Engineer: The binder covers a stretch of helices on a Clostridium transglycosylase, along with neighbouring strands and the N-terminal loop. It is a nanobody, and both chains are numbered sequentially.

Target: MLIKHAVCDKCYEHFSVKKLESAVMEDDISVEKNYFVCPSCGKEYVVNYADTEFRQNINRIIAIGDKIAQLRAVIKGKKKVSGEEYVKRYNEFNSLLTEQRKLIDRNKAISQKYKEKYKEEK

Starting nanobody: QVQLQESGGGLVQAGGSLRLSCAASGTTSYIIDTGWYRQAPGKERELVAGITRDGSTNYADSVKSRFTISRDNAKNTVYLQMNSLKPEDTAVYYCAATTYFVPDLVYWGQGTQVTVSS

In silico complex, binder last:
Amino acid sequence: MLIKHAVCDKCYEHFSVKKLESAVMEDDISVEKNYFVCPSCGKEYVVNYADTEFRQNINRIIAIGDKIAQLRAVIKGKKKVSGEEYVKRYNEFNSLLTEQRKLIDRNKAISQKYKEKYKEEK
Amino acid sequence: QVQLQESGGGLVQAGGSLRLSCAASGTTSYIIDTGWYRQAPGKERELVAGITRDGSTNYADSVKSRFTISRDNAKNTVYLQMNSLKPEDTAVYYCAATTYFVPDLVYWGQGTQVTVSS
Repeated sequence: MLIKHAVCDKCYEHFSVKKLESAVMEDDISVEKNYFVCPSCGKEYVVNYADTEFRQNINRIIAIGDKIAQLRAVIKGKKKVSGEEYVKRYNEFNSLLTEQRKLIDRNKAISQKYKEKYKEEK
Repeated sequence: QVQLQESGGGLVQAGGSLRLSCAASGTTSYIIDTGWYRQAPGKERELVAGITRDGSTNYADSVKSRFTISRDNAKNTVYLQMNSLKPEDTAVYYCAATTYFVPDLVYWGQGTQVTVSS
């Protein structure tokens, strides 16, 4: 269950959201809309849009997460290394965190772009 | 999408133990964090224990030293080992996860009842 309690701002029905629906856009099959609907009036609530870049960014975000997990053993002192190696790994760790945050923020911007694009056509 | 299914709840006497399981399915490679929450009747839902993608854990003060969260990545399952159970631990226990795909949303399981009798 994704949302325990929601109130439709069109018909004021109270409901829960169990899962998101997904649909490709008719004008661009590379774009997926992820959304839920009010069960009473059918109003759609878009959660995000995902295009090819969005999905590529997700793959990189995941790969960074796995690398960060490996580096965390050194950072937490569970794997002893020289002081010079520690600084190198710490800098790499922070650089990856920064890249991951930028990709997450980029995906929010991608989704917002499509939210603006499709808002007036519906 | 990620689906979460809890199991392992039930009735147990005070001082007893239970192990809860949270099996994840779907796009489980997208999961960032997984946690256990509980809600007793008339109370707000509270965090019990969490585990990050890198394996770091955190616990509510009320359960420290008694509960242990762990993960089996091969089975996409997170466990909550609950020892020295008290009547105050009686609640519905929910598994919850966040993902990189929809980072502002939390995926919830349906919940499993834990009842600790005196």

Analyst: All structures and outcomes here come from computation, not measurement, and real binding may differ. The binder's CDR1 and CDR2 face the helices, while CDR3 reaches across to the strands and N-terminus. Each mutant builds on the incumbent, the best binder so far.

Engineer: Where does F101W+V102F+V106H stand against the start? In CDR3, F101 touches target N34, A50 and F54, V102 touches L20 and V47, and V106 grazes M1 and L2.

Analyst: Ahead in predicted binding, so it becomes the incumbent. W101 keeps a backbone hydrogen bond to target N48 and trades N34 for E32, R55 and I58, while F102 adds N34 and N48. The larger rings probably cover this partly nonpolar surface better, though neither is tested alone.

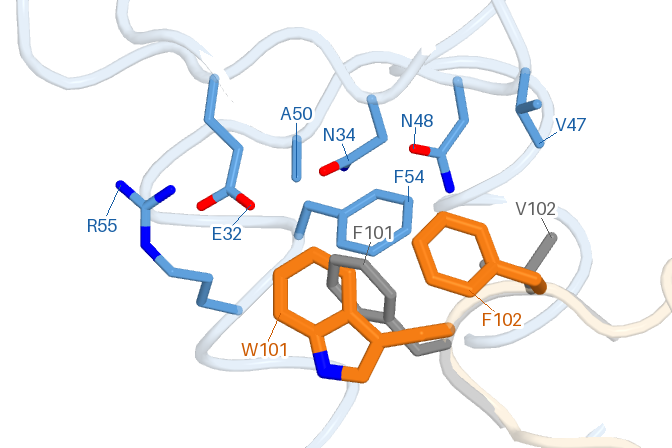
F101W and V102F near target N34, V47, A50 and F54, with old side chains gray, new ones orange and target residues blue. Here and below, any dashes link polar atoms that lie close in one sampled model; a bond that most other predictions lack is treated as absent in the text.

Engineer: Does S29A+S56K+F102Y retain less affinity? S29 brushes target I62, S56 brushes R72, and F102 lies against L20, N34, V47 and N48.

Analyst: Yes, it is predicted to retain less. Y102 keeps those neighbours, but A29 and K56 make no lasting contact, and W101 loses target E32. Lysine near R72 may be repelled, or the added hydroxyl may fit poorly.

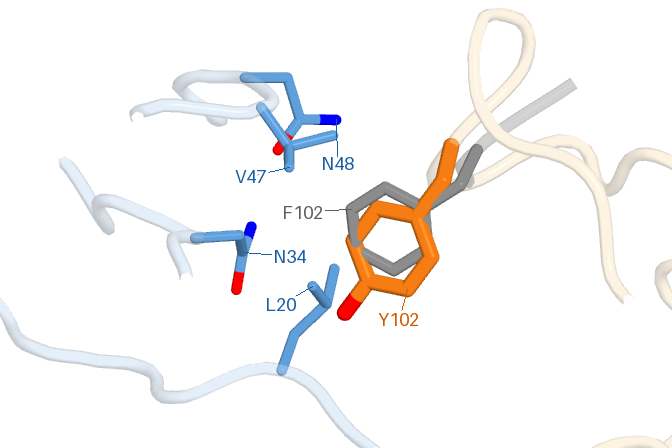
F102Y beside target L20, N34, V47 and N48.

Engineer: Would R53Y+H106V help or hurt? R53 in CDR2 forms a salt bridge with target D66, and H106 skims M1 and L2.

Analyst: Hurt, badly, in the prediction, and no reliable pose emerges. Tyrosine cannot supply the charge that pairs with D66, a plausible cause.

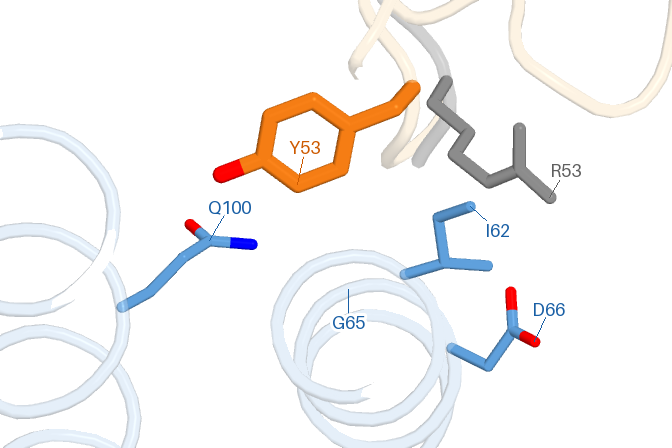
R53Y overlaid on the incumbent's pose, near target I62 and D66.

Engineer: What's the outcome of Y30R+D54W+Y107H? Y30 rests on target I58 and I62, D54 pairs with R72, and Y107 touches L2.

Analyst: A large predicted reduction, with the placement uncertain. A salt bridge goes and two nonpolar contacts get more polar partners, so any of them could matter.

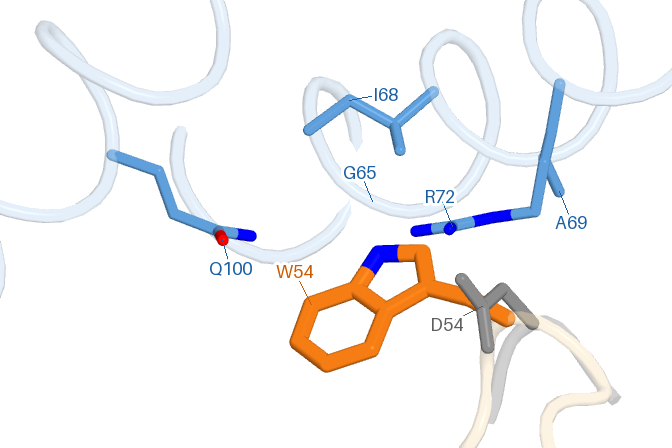
D54W overlaid on the incumbent's pose, near target I68, A69 and R72.

Engineer: Does R53Y+W101G+F102D sacrifice binding strength? These positions hold the bridge to target D66 and the rings against F54 and V47.

Analyst: Yes, much of the predicted strength goes, and the pose is unresolved. Glycine probably leaves a gap, while aspartate brings charge to a greasy patch.

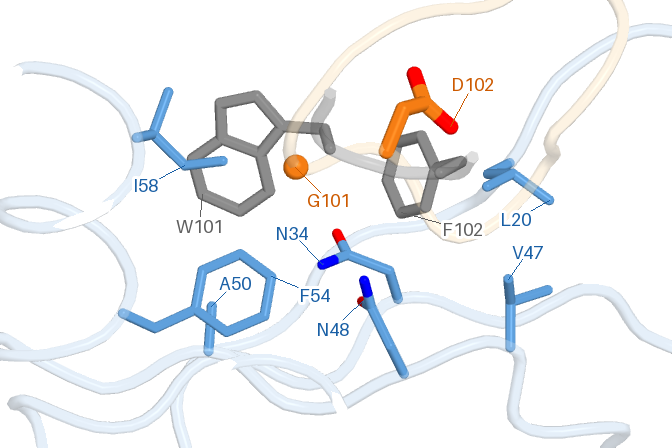
W101G and F102D overlaid on the incumbent's pose, near target L20, V47 and F54.

Engineer: Up, down or flat for Y100R+P103A+Y107L? Y100 sits on target I61 and I62, P103 grazes K108, and Y107 meets L2.

Analyst: Sharply down, as modelled, with no trustworthy pose. Arginine may suit the isoleucines poorly, and losing proline may loosen CDR3.

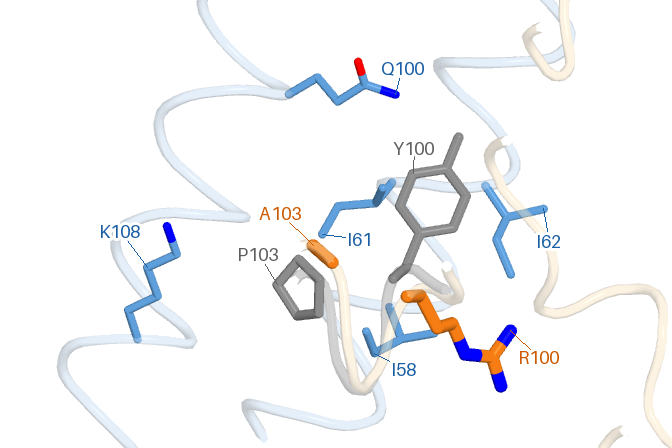
Y100R and P103A overlaid on the incumbent's pose, near target I61, I62 and K108.

Engineer: Where does T28I+Y107F stand? T28 in CDR1 has no regular target partner, and Y107 leans on target L2.

Analyst: Ahead in the prediction, and both mutations carry forward. F107 still meets L2, I28 stays off the target, and binder D54 gains packing against R72. Dropping the hydroxyl may suit a leucine neighbour, but the contacts don't settle it.

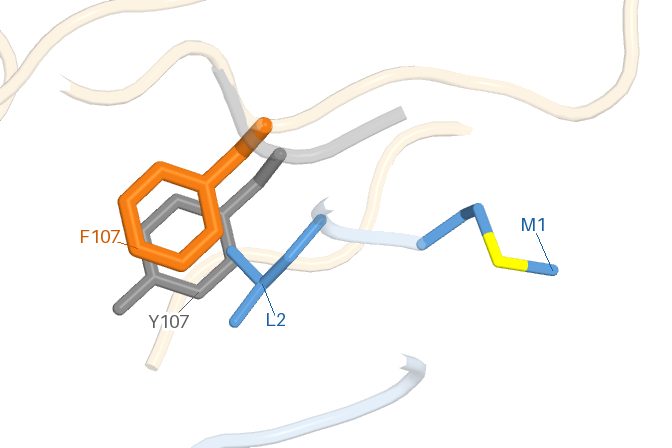
Y107F beside target M1 and L2.

Engineer: Does R53Q+F102I retain less affinity? R53 pairs with target D66, and F102 covers L20, N34, V47 and N48.

Analyst: Yes, far less is expected, and no dependable pose appears. Glutamine lacks the charge, and branched isoleucine may cover less than a flat ring.

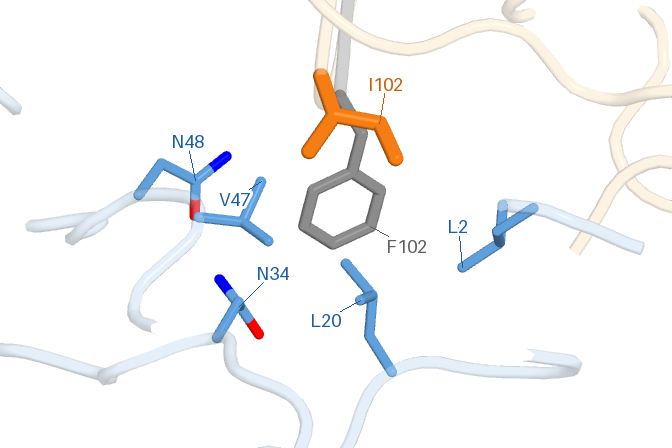
F102I among target L20, N34, V47 and N48.

Engineer: Would S56V+P103V+F107L help or hurt? S56 skims target R72, P103 touches K108, and F107 touches L2.

Analyst: Hurt greatly, by prediction, leaving the pose in doubt. Again the proline and the ring at 107 go together, so loop shape and lost packing are both candidates.

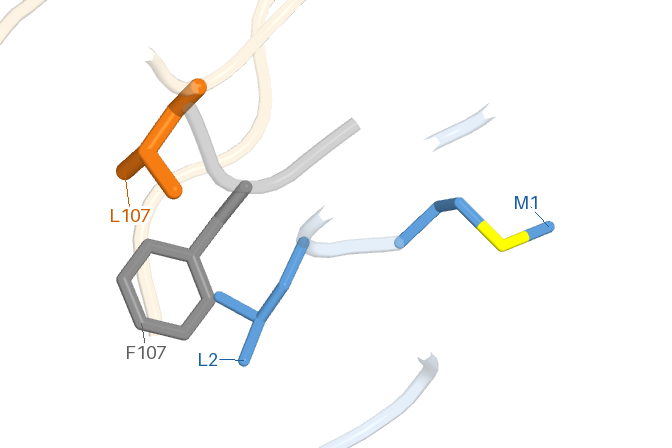
F107L beside target M1 and L2.

Engineer: What comes of Y30L+R53T? Y30 spans target I58 and I62, and R53 bridges to D66.

Analyst: A predicted reduction. L30 reaches only I62, and T53 has a backbone hydrogen bond with target R72 in place of the bridge. Both shorter side chains seem to give up useful reach.

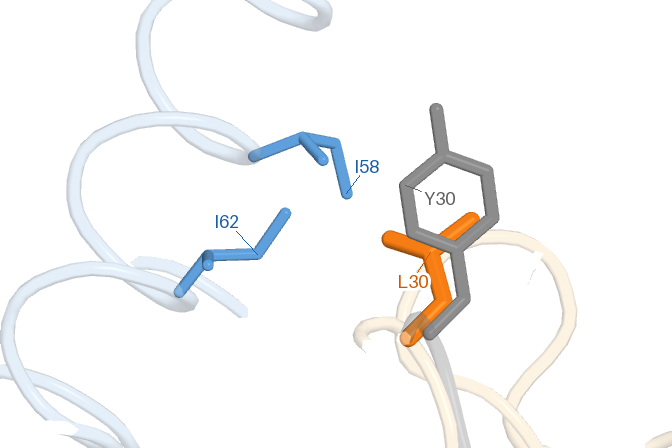
Y30L beside target I58 and I62.

Engineer: Does W101R+P103R+F107Y sacrifice strength? W101 lies on target A50, F54, R55 and I58, P103 on K108, and F107 on L2.

Analyst: Yes, heavily, in the model, which finds no convincing pose. Tyrosine at 107 was tolerated before, so suspicion falls on the arginines, which approach target R55 and K108 with like charge.

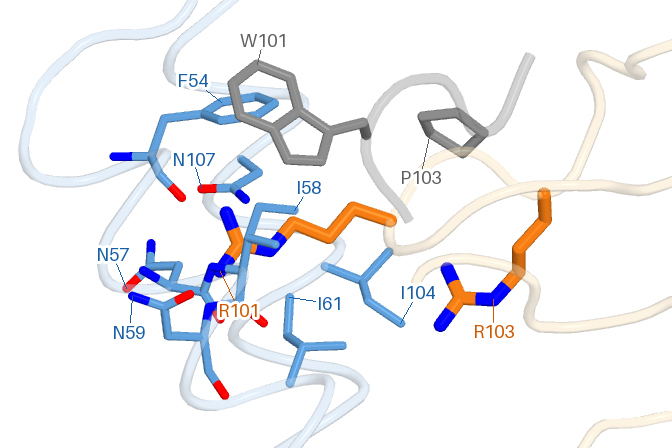
W101R and P103R overlaid on the incumbent's pose, near target F54, I58 and I104.

Engineer: Up, down or flat for Y100E+W101F? Y100 contacts target I61, I62 and I104, and W101 covers the patch around F54.

Analyst: Far down in predicted binding, with no settled pose. The start accommodated F101, so glutamate among isoleucines is the likelier problem.

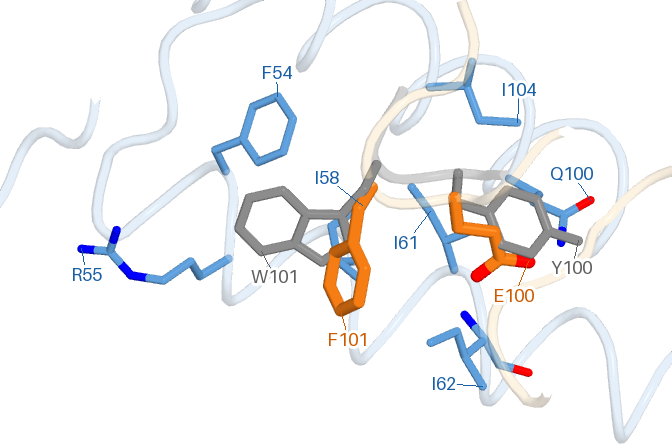
Y100E and W101F overlaid on the incumbent's pose, near target F54, I61 and I104.

Engineer: Where does D54I+W101V stand? Binder D54 pairs with target R72, and W101 touches A50, F54, R55 and I58.

Analyst: Behind, as computed. I54 packs against target I68, R72 and F93 and gains a backbone hydrogen bond with R72. V101 keeps its bond to N48 but packs only against I58. The new contacts apparently cannot offset losing both bridge and ring.

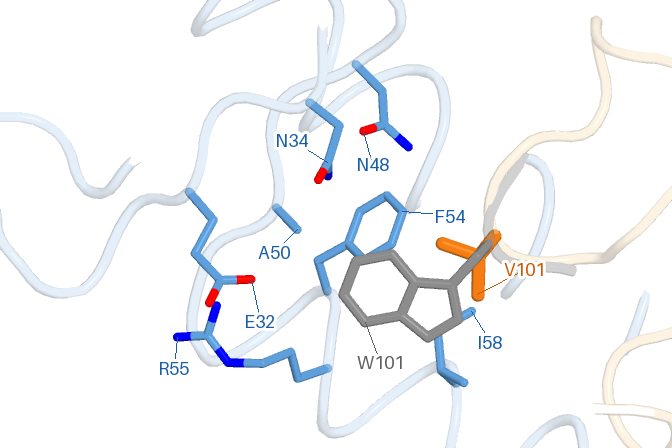
W101V near target N48, A50, F54 and I58.

Engineer: Does Y30T+F102Q retain less affinity? Y30 covers target I58 and I62, and F102 sits by L20, N34, V47 and N48.

Analyst: Yes, much less is predicted, and the placement is unclear. Polar replacements probably leave both nonpolar patches poorly covered.

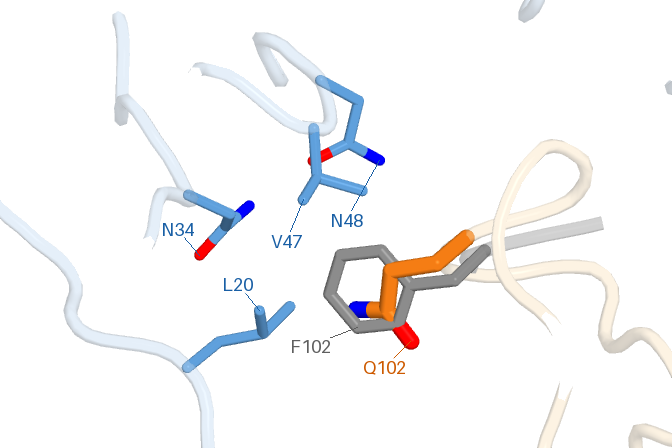
F102Q among target L20, N34, V47 and N48.

Engineer: Would I32R+H106V help or hurt? Binder I32 in CDR1 has no persistent target contact, and H106 grazes target M1 and L2.

Analyst: Help, in the prediction, making this the incumbent. R32 finds no steady partner, the restored V106 only grazes the same residues, and Y100 loses target I62, so contacts don't explain the gain. It does suggest that R53Y drove the earlier loss with H106V.

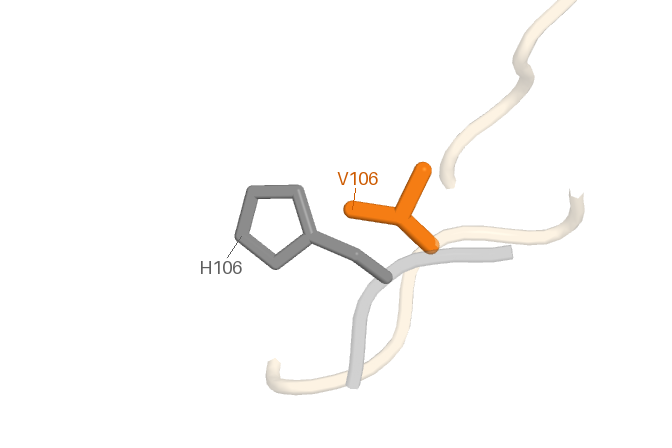
H106V, with no target residue close enough to draw.

Engineer: What's the outcome of S29A+Y30I? S29 brushes target I62, and Y30 rests on I58 and I62.

Analyst: A reduction in modelled binding. A29 loses its light contact, I30 keeps only I62, and binder W108 stops packing on target M1. As with leucine, a greasy side chain without the ring seems too short to span both isoleucines.

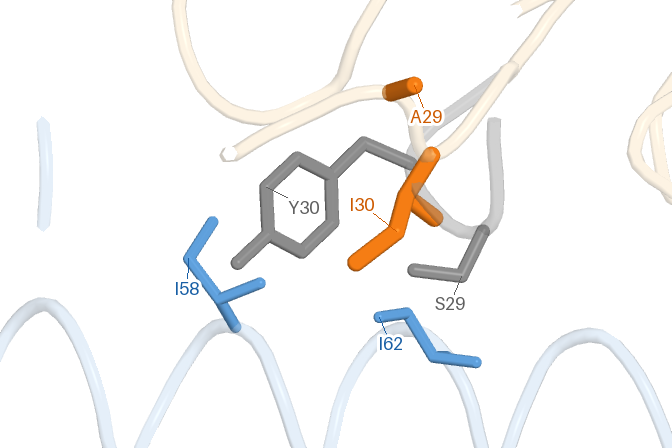
Y30I and S29A near target I58 and I62.

Engineer: Does S29H+F102Q+V106M sacrifice strength? F102 touches target L20, N34 and N48, while S29 skims I62 and V106 skims M1 and L2.

Analyst: Yes, a great deal of predicted strength. H29 and M106 remain marginal, Q102 touches L20 and V47 but loses both asparagines, and binder D54 loses target A69. The missing ring is the likeliest cause.

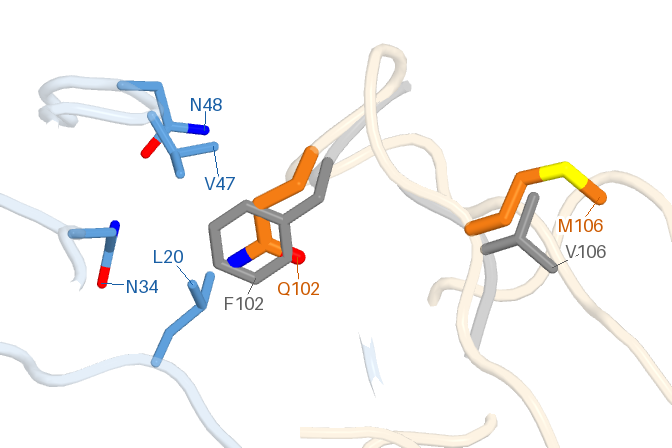
F102Q and V106M, with target L20, N34, V47 and N48.

Engineer: Up, down or flat for Y100F+F107R? Y100 meets target I61 and I104, and F107 meets L2.

Analyst: Steeply down, as predicted. Both new residues keep those partners, and binder L105 gains target I3, but binder Q1 loses L20 and D54 loses A69. Charge beside L2 may shift the binder, though the missing hydroxyl could also matter.

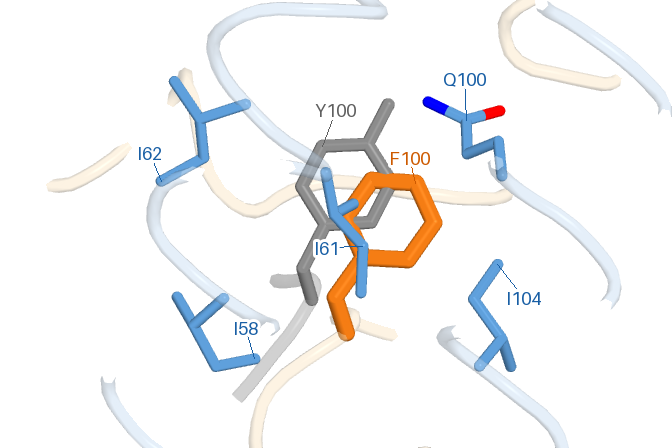
Y100F near target I61, Q100 and I104.

Engineer: Which design comes out best overall?

Analyst: The one carrying T28I+I32R+F101W+V102F+Y107F. Its predicted binding is far better than the start's, with moderate confidence in the interface.

Final nanobody: QVQLQESGGGLVQAGGSLRLSCAASGTISYIRDTGWYRQAPGKERELVAGITRDGSTNYADSVKSRFTISRDNAKNTVYLQMNSLKPEDTAVYYCAATTYWFPDLVFWGQGTQVTVSS

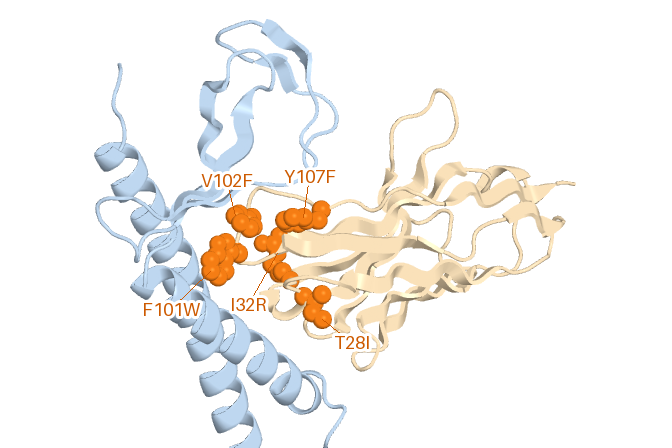
The final complex, with the target pale blue, the binder pale orange and side chains that differ from the start as orange spheres.

Engineer: So what does this target want from a binder?

Analyst: The predictions favor aromatic rings over its nonpolar patches: Y30 across target I58 and I62, Y100 on I61 and I104, W101 on A50, F54 and I58, F102 between L20 and the strands, and F107 on L2. They also favor opposite charges along the helix, with binder R53 facing target D66 and binder D54 facing R72, and proline at binder 103, perhaps to hold CDR3 in shape. Binder I28 and R32 accompany gains without a clear contact role.

They disfavor shrinking those rings, replacing them with charged or polar side chains, and giving up either salt bridge. Every mutant combines mutations, so each preference for a single position remains an inference.